Mutating a minibinder against a YhcH/YjgK/YiaL family protein

The target was a YhcH/YjgK/YiaL family protein from unclassified Lachnospiraceae, possibly a single domain of it.

Target sequence: MIFDKIENWERYLGISGNLDKAFKYMAETDLSSLEDGRHEIDGDNVFINVMQADTNPDKKEYEFHEKYYDIQIDLAGCEDIWFSTAYEEITRPYKEDGDIGMGICKGETVCHLSPGRFAVCEPEEPHLPGVAPGAEGEHIRKAVIKVRK

Starting binder, the first template: VKLSDMSEAEAKRLADKARELMDAGLSNTEISAKIRAILSEKYDGVTDEDFSDFMFYIVVEIKLRGLFYQ

Here is the predicted structure of the unmutated complex.
């Protein structure tokens, strides 16, 4: 898990070539100007999804990936992303075709994501995005950069 | 007609529809509501668990096509 201001992006260079491409794109592109949907940065190795979402105060199922990192960025509005180190229970076994599995965790860390910040979800790392910071859900616009491991 | 009777081809068409709605700027809540309405109209006895399972299938199909992930 990495959580920082977008302006500090250079701190995280050198992990992998695909992550370097993603961080440079995040720093050098006006992400808010992108249309909703998928935009390729380097084919399936690095791409960005821009989407509308509603936060939810009652989300419980953590997700994980095995093939991709996530770089999560809020373009408008705020969300909490919870992280854990281990699953107490797997509720949906990993599906290779979708690069996703789900389970129940104890929340160990929360990141308050907002415009100007980013969070990195590592492969196999349990994470729970889209949690409402308050008692009610709110509309947000977000980008997720997918980075092939 | 029960949800378990849905063909693979129809399920994939609904995944395509979910992607189209996402690309059109609908939120996850709006997409879920539209998919649930379609299932309830076409199939009998769709439970909350059936819907949750189907939405996970939709997520997997969207991700398989290299589309949208969180």
């Amino acid at each position: 898990m990495i959580f920082d201001k977008i302006e500090n992006w250079e701190r995280y260079l050198g992990i992998s070539g695909n992550l370097d491409k993603a961080f440079k794109y995040m720093a050098e592109t006006d992400l808010s100007s992108l249309e909703d949907g998928r935009h390729e940065i380097d084919g399936d190795n690095v791409f960005i999804n821009v989407m509308q979402a509603d936060t939810n105060p009652d989300k419980k199922e953590y997700e994980f990936h095995e093939k991709y990192y996530d770089i999560q960025i809020d373009l408008a509005g705020c969300e909490d992303i919870w992280f854990s180190t281990a699953y107490e229970e797997i509720t949906r076994p990993y599906k290779e075709d979708g690069d996703i599995g789900m389970g129940i965790c104890k929340g160990e860390t929360v990141c308050h994501l907002s415009p100007g910040r980013f969070a990195v979800c590592e492969p196999e790392e349990p994470h729970l995005p889209g949690v409402a910071p308050g008692a009610e859900g709110e509309h947000i616009r977000k980008a997720v950069i997918k980075v092939r491991k | 007609v029960k949800l378990s009777d849905m063909s693979e081809a129809e399920a994939k068409r609904l995944a395509d529809k979910a992607r189209e709605l996402m690309d059109a700027g609908l939120s996850n809540t709006e997409i879920s509501a539209k998919i649930r309405a379609i299932l309830s109209e076409k199939y009998d006895g769709v439970t909350d668990e059936d819907f949750s399972d189907f939405m996970f299938y939709i997520v997997v199909e969207i991700k398989l096509r290299g589309l949208f992930y969180q």

Nothing here was measured: the structures were predicted, and every effect on binding was judged from a computer model's assessment of the interface.

1. With D53Y and L64H, the design ranked worse than the template. The binder's D53 had formed a salt bridge with target R92, and its L64 had rested against target D97. The mutant could not be placed reliably, so its contacts were unknown. Tyrosine lacks the negative charge that pairs with arginine, but either mutation could have caused the drop.

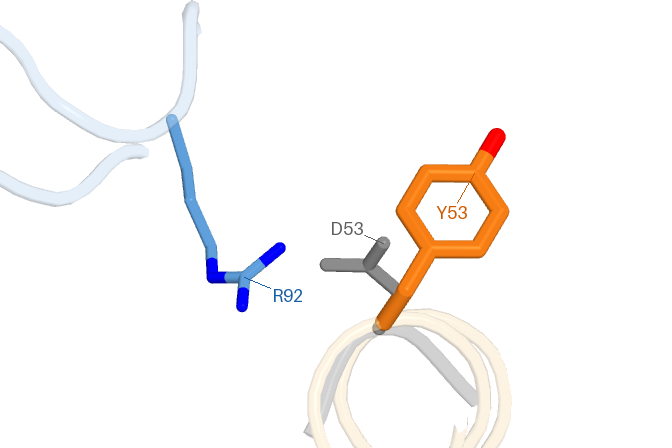
D53Y overlaid on the template's pose near target R92, with the old side chain in gray, the new one in orange and target residues in blue. Throughout, dashed lines are the polar contacts of just the one model drawn; the discussion ignores those that don't recur across predictions.

2. S27D together with F68W ranked far worse. In the template, binder S27 hydrogen-bonded to target D54 beside Q52 and A53, while binder F68 lay against target N49 and M51. No dependable pose emerged for the mutant. An aspartate at 27 might have repelled target D54, and tryptophan might have been too large at 68.

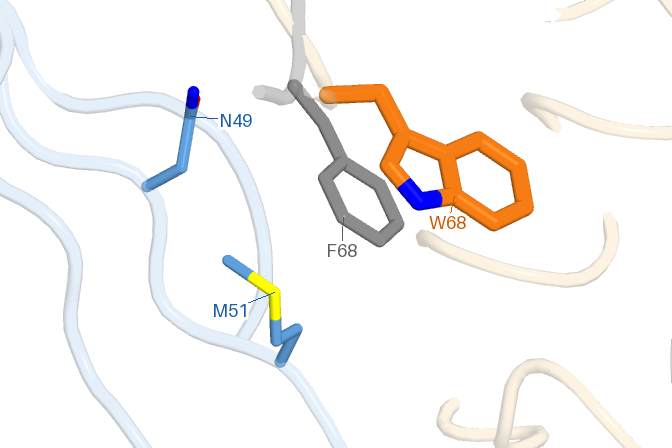
F68W overlaid on the template's pose, with target N49 and M51.

3. The combination of R19Y, V60L and L67E also ranked far worse. Binder R19 had no consistent target contact, V60 in helix 3 leaned on target K95, and L67 only grazed target R38 and N49. The mutant's position was uncertain. Crowding from the larger leucine at 60 was one possibility that these combined mutations could not settle.

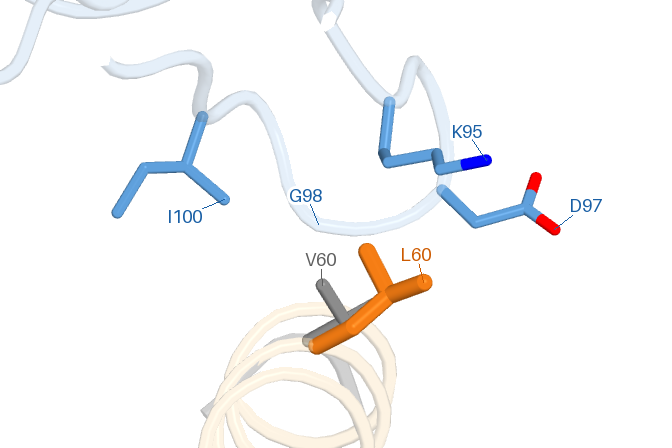
V60L overlaid on the template's pose, with target K95, D97, G98 and I100.

4. G25W and K63R gave a design that ranked worse. Binder G25 had skimmed target D36 and Q52, and binder K63 had lain against target G98 and I100, near the like charge of target K146. The new binding mode was unresolved. Arginine would have preserved any repulsion, while tryptophan would have added bulk and restricted a flexible glycine loop.

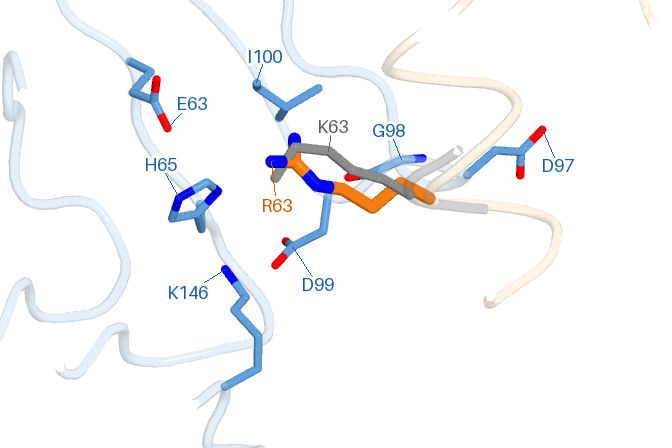
K63R overlaid on the template's pose, with nearby target residues including G98, I100 and K146.

5. A design carrying F56T and Q70L ranked worse. The binder's F56 had nestled among target R92, K95, I100 and M102. Its terminal Q70 had touched target P129 and made a backbone hydrogen bond to target H65. The mutant had no trustworthy placement, but threonine would probably have covered much less of that patch than the phenyl ring did.

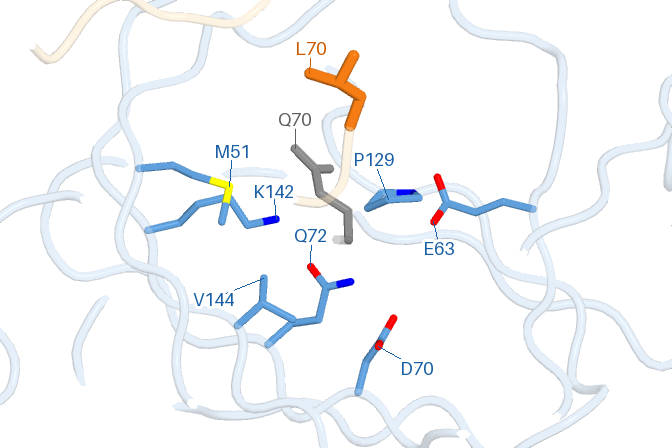
Q70L overlaid on the template's pose, with nearby target residues including M51, P129 and K142.

6. S27N, L67I and Y69Q together ranked worse. Of the original binder residues, only S27 had a firm contact, including its hydrogen bond to target D54; L67 was peripheral and Y69 had no regular partner. The prediction left the new pose in doubt. Asparagine can also donate hydrogen bonds, but its extra length may have suited this loop less well.

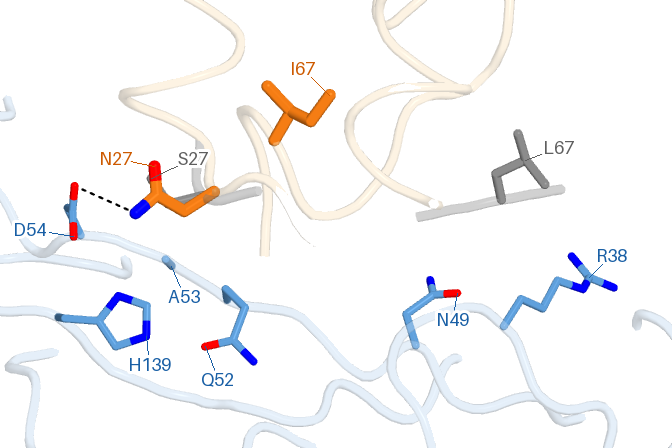
S27N and L67I, with target R38, N49, Q52, A53, D54 and H139.

7. With K63N, L64A and F68T, the design ranked far better and became the template. Binder N63 hydrogen-bonded to the backbone of target G98, and the positive charge near target K146 was gone. A64 still reached target D97. Binder T68 kept the phenylalanine's contacts with target N49 and M51, added V144 and hydrogen-bonded to N49, as did the backbone of binder G66. Relieved repulsion and smaller side chains with polar partners plausibly explained the gain, though no single mutation could be credited.

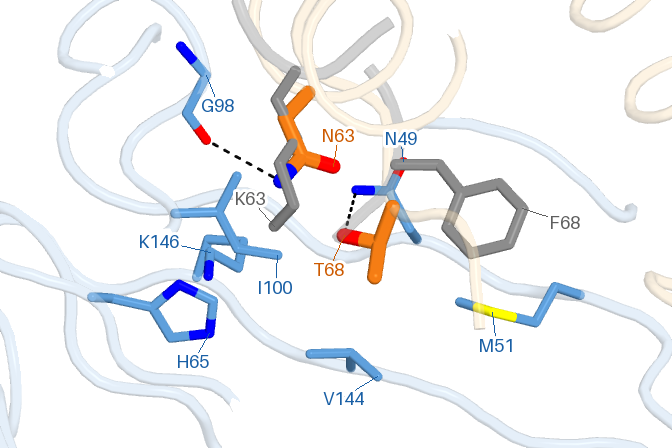
F68T and K63N, with target residues including N49, M51, G98, V144 and K146.

8. N28H paired with F56V ranked far worse. At the start of helix 2, binder N28 had touched target A53 and hydrogen-bonded to the backbone of target D54. The mutant could not be positioned with confidence. Histidine may have disturbed that bond, and valine, though hydrophobic, was probably too short to replace binder F56 against target I100 and M102.

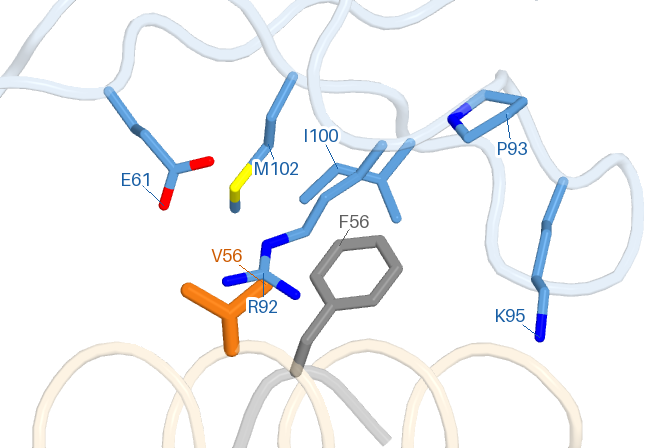
F56V, with target residues including R92, K95, I100 and M102.

9. The I62L and Y69L design ranked better and was carried forward as the template. Neither binder position contacted the target consistently before or after, and binder L67 lost its contact with target R38. The contacts did not explain the improvement; an effect on the binder's own shape was possible.

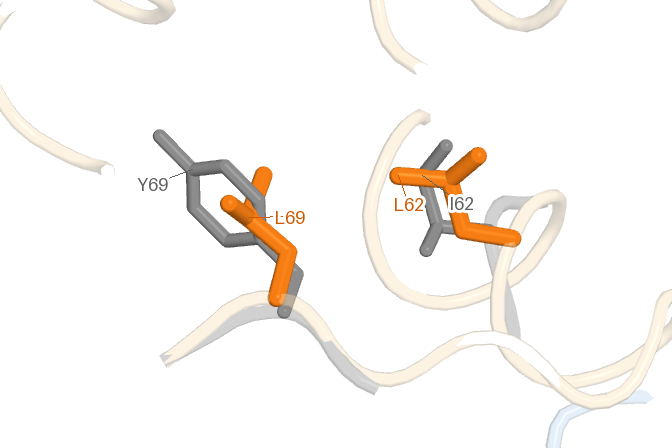
I62L and Y69L, with no target residue close enough to be drawn.

10. Combining S27N with V60W ranked far worse. These replaced the binder serine bonded to target D54 and the valine beside target K95, and no reliable pose was found. Both positions had already been enlarged in lower-ranked designs, which suggested limited room at one or both.

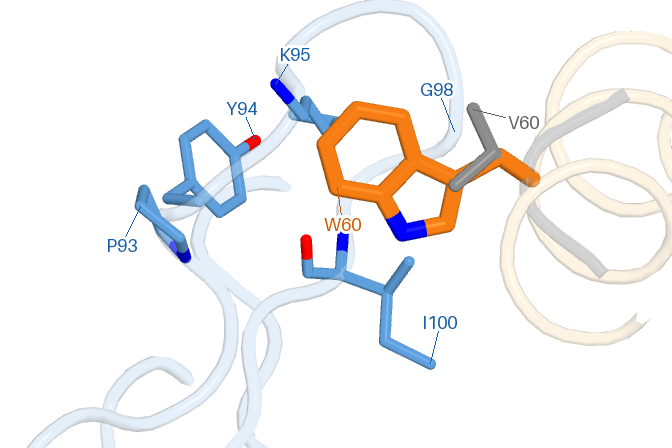
V60W overlaid on the template's pose, with target P93, Y94, K95, G98 and I100.

11. A64L with R65A ranked far worse. Binder A64 had by now only brushed target D97 and G98, and the restored leucine pressed against D97. Binder position 65 remained at the fringe of target R38. Elsewhere, binder T68 lost both its hydrogen bond and its close contact with target N49, and binder N28 lost contact with target A53. The changes at the end of helix 3 may have shifted the following loop, outweighing any benefit from leucine.

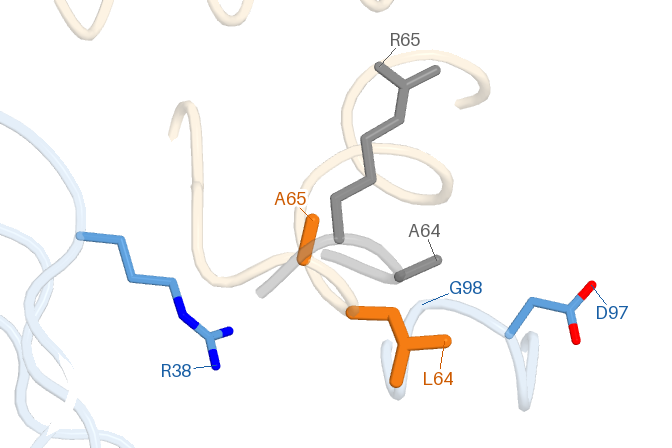
A64L and R65A, with target R38, D97 and G98.

12. The design with G66A and L67I ranked far worse. The backbone of binder G66 had hydrogen-bonded to target R38 and N49, which binder L67 lightly touched. In the mutant, the binder adopted a different pose and neither position held a regular contact. Glycine allows backbone angles that are costly for alanine, so the loop may have lost the turn needed for those bonds.

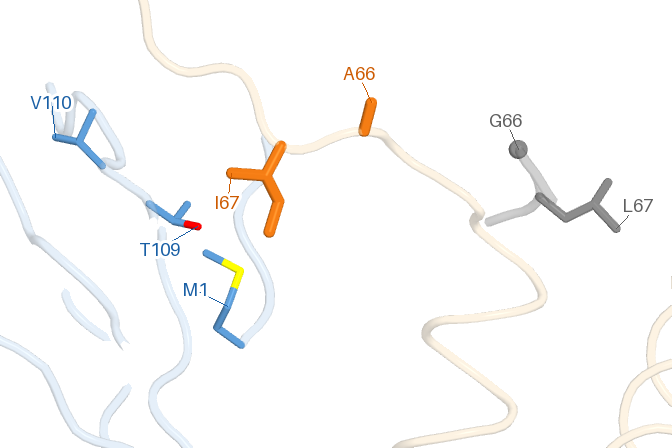
G66A and L67I, with the old binder overlaid on the new pose near target M1, T109 and V110.

13. D23L and V59K ranked better, and this design became the template. Binder V59 had scarcely reached target I100, whereas K59 lay against it and formed a salt bridge with target E63. Binder position 23 stayed marginal, near target G37 and now D36. Binder L67 gained contacts with target G37 and R38, and binder Q70 with target A53, although binder G66 lost its bond to R38. Lysine seemed the likelier contributor, offering a hydrocarbon stem to the isoleucine and a charged tip to the glutamate, but it was not tested alone.

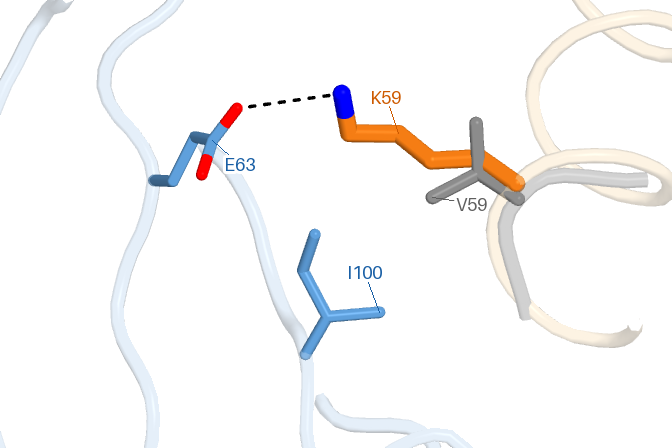
V59K, with target E63 and I100.

14. S27Q and S52W ranked worse. Binder Q27 touched target A53, D54 and H139 but lacked the serine's hydrogen bond to D54. Binder S52 had hydrogen-bonded to target R92, which W52 only grazed. Binder N28 and T29 gained bonds to target D54, yet these apparently did not make up for replacing the well-placed hydroxyls.

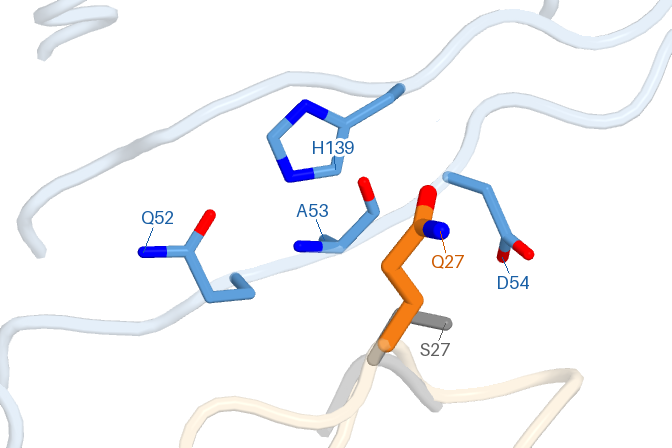
S27Q, with target Q52, A53, D54 and H139.

15. With K59H and V60K, the design ranked far worse, and its pose was too uncertain to read. Histidine is shorter than lysine and mostly neutral, so it probably could not maintain the binder's salt bridge to target E63. Lysine at binder position 60 would also have put a long, positive side chain beside target K95, where valine had fitted.

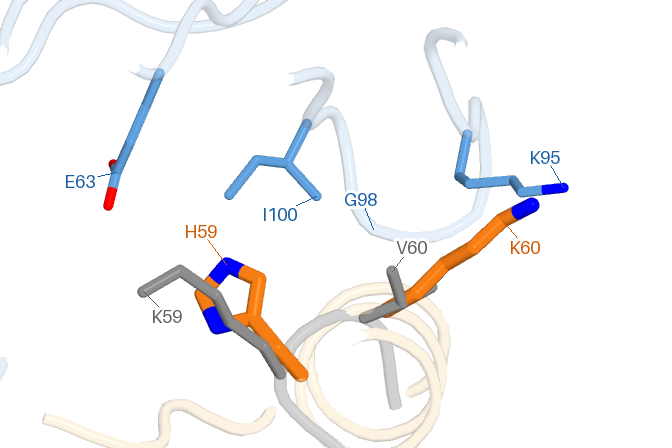
K59H and V60K overlaid on the template's pose, with target E63, K95, G98 and I100.

16. S52W combined with F56A ranked far worse. Binder W52 again lacked the hydrogen bond to target R92 and only skimmed target N56. Binder A56 still touched R92 but no longer reached target K95, I100 or M102, although binder K59 picked up M102. The fall was larger than in design 14, which shared S52W, consistent with an important role for the phenyl ring.

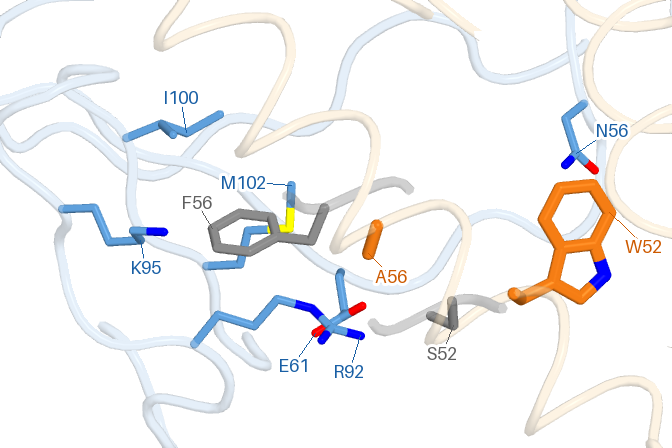
F56A and S52W, with target N56, E61, R92, K95, I100 and M102.

17. D53N and L67I ranked about the same as the template, which was kept. Binder N53 replaced the salt bridge to target R92 with a hydrogen bond. Binder I67 gave up the leucine's contacts with target G37 and R38 and only brushed N49, while the backbones of binder G66 and T68 gained bonds to R38 and N49, respectively. The charge at 53 thus appeared dispensable here. The tolerance of L67I also pointed toward G66A as the main problem in design 12.

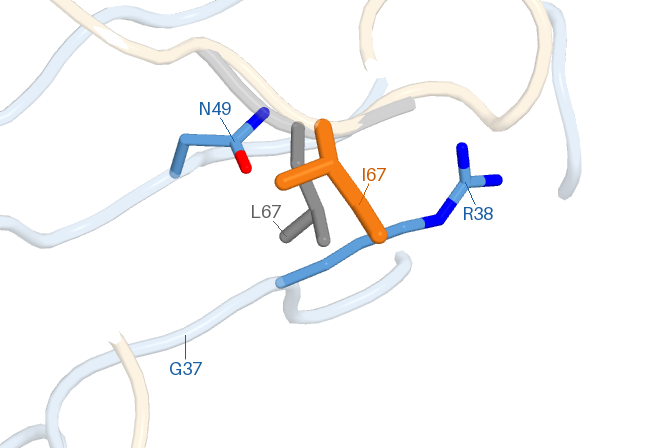
L67I, with target G37, R38 and N49.

Design 13 was the best overall and ranked far better than the start, with a confidently predicted interface. It carried D23L, V59K, I62L, K63N, L64A, F68T and Y69L.

Final binder: VKLSDMSEAEAKRLADKARELMLAGLSNTEISAKIRAILSEKYDGVTDEDFSDFMFYIKVELNARGLTLQ

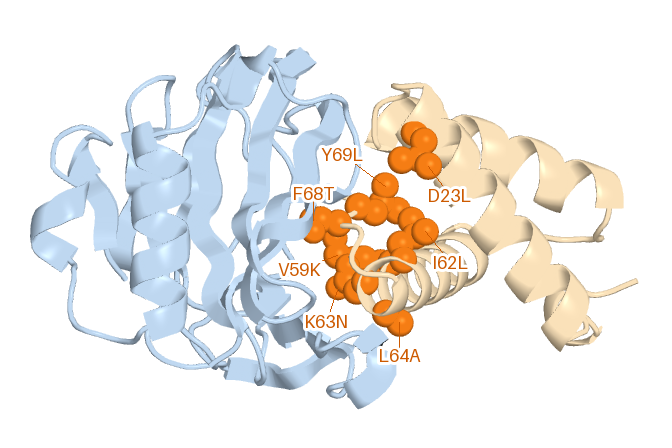
The whole final complex, with the target in pale blue, the binder in pale orange and the side chains that differ from the start as orange spheres.

Because mutations always came in groups, the preferences at single positions remained inferences. Along binder helix 3, the predictions favored an aromatic F56 against target R92, K95, I100 and M102, and a compact V60 beside target K95. They also favored K59 reaching target E63, a neutral N63 bonding to the backbone of target G98, and a small A64. Target R92 was best met by polar partners, with serine at binder position 52 and either aspartate or asparagine at 53.

Around target D54, the predictions favored the small hydrogen-bonding binder residues S27, N28 and T29. In the binder's terminal loop, they favored G66 and T68 bonding to target N49, with leucine or isoleucine between them. Binder Q70 finished against target A53 and P129, with a hydrogen bond to target K142.

The changes to avoid, by these predictions, were shrinking binder F56, enlarging S27 or V60, placing tryptophan at 52 or 68, replacing G66, and keeping a positive charge at 63 near target K146.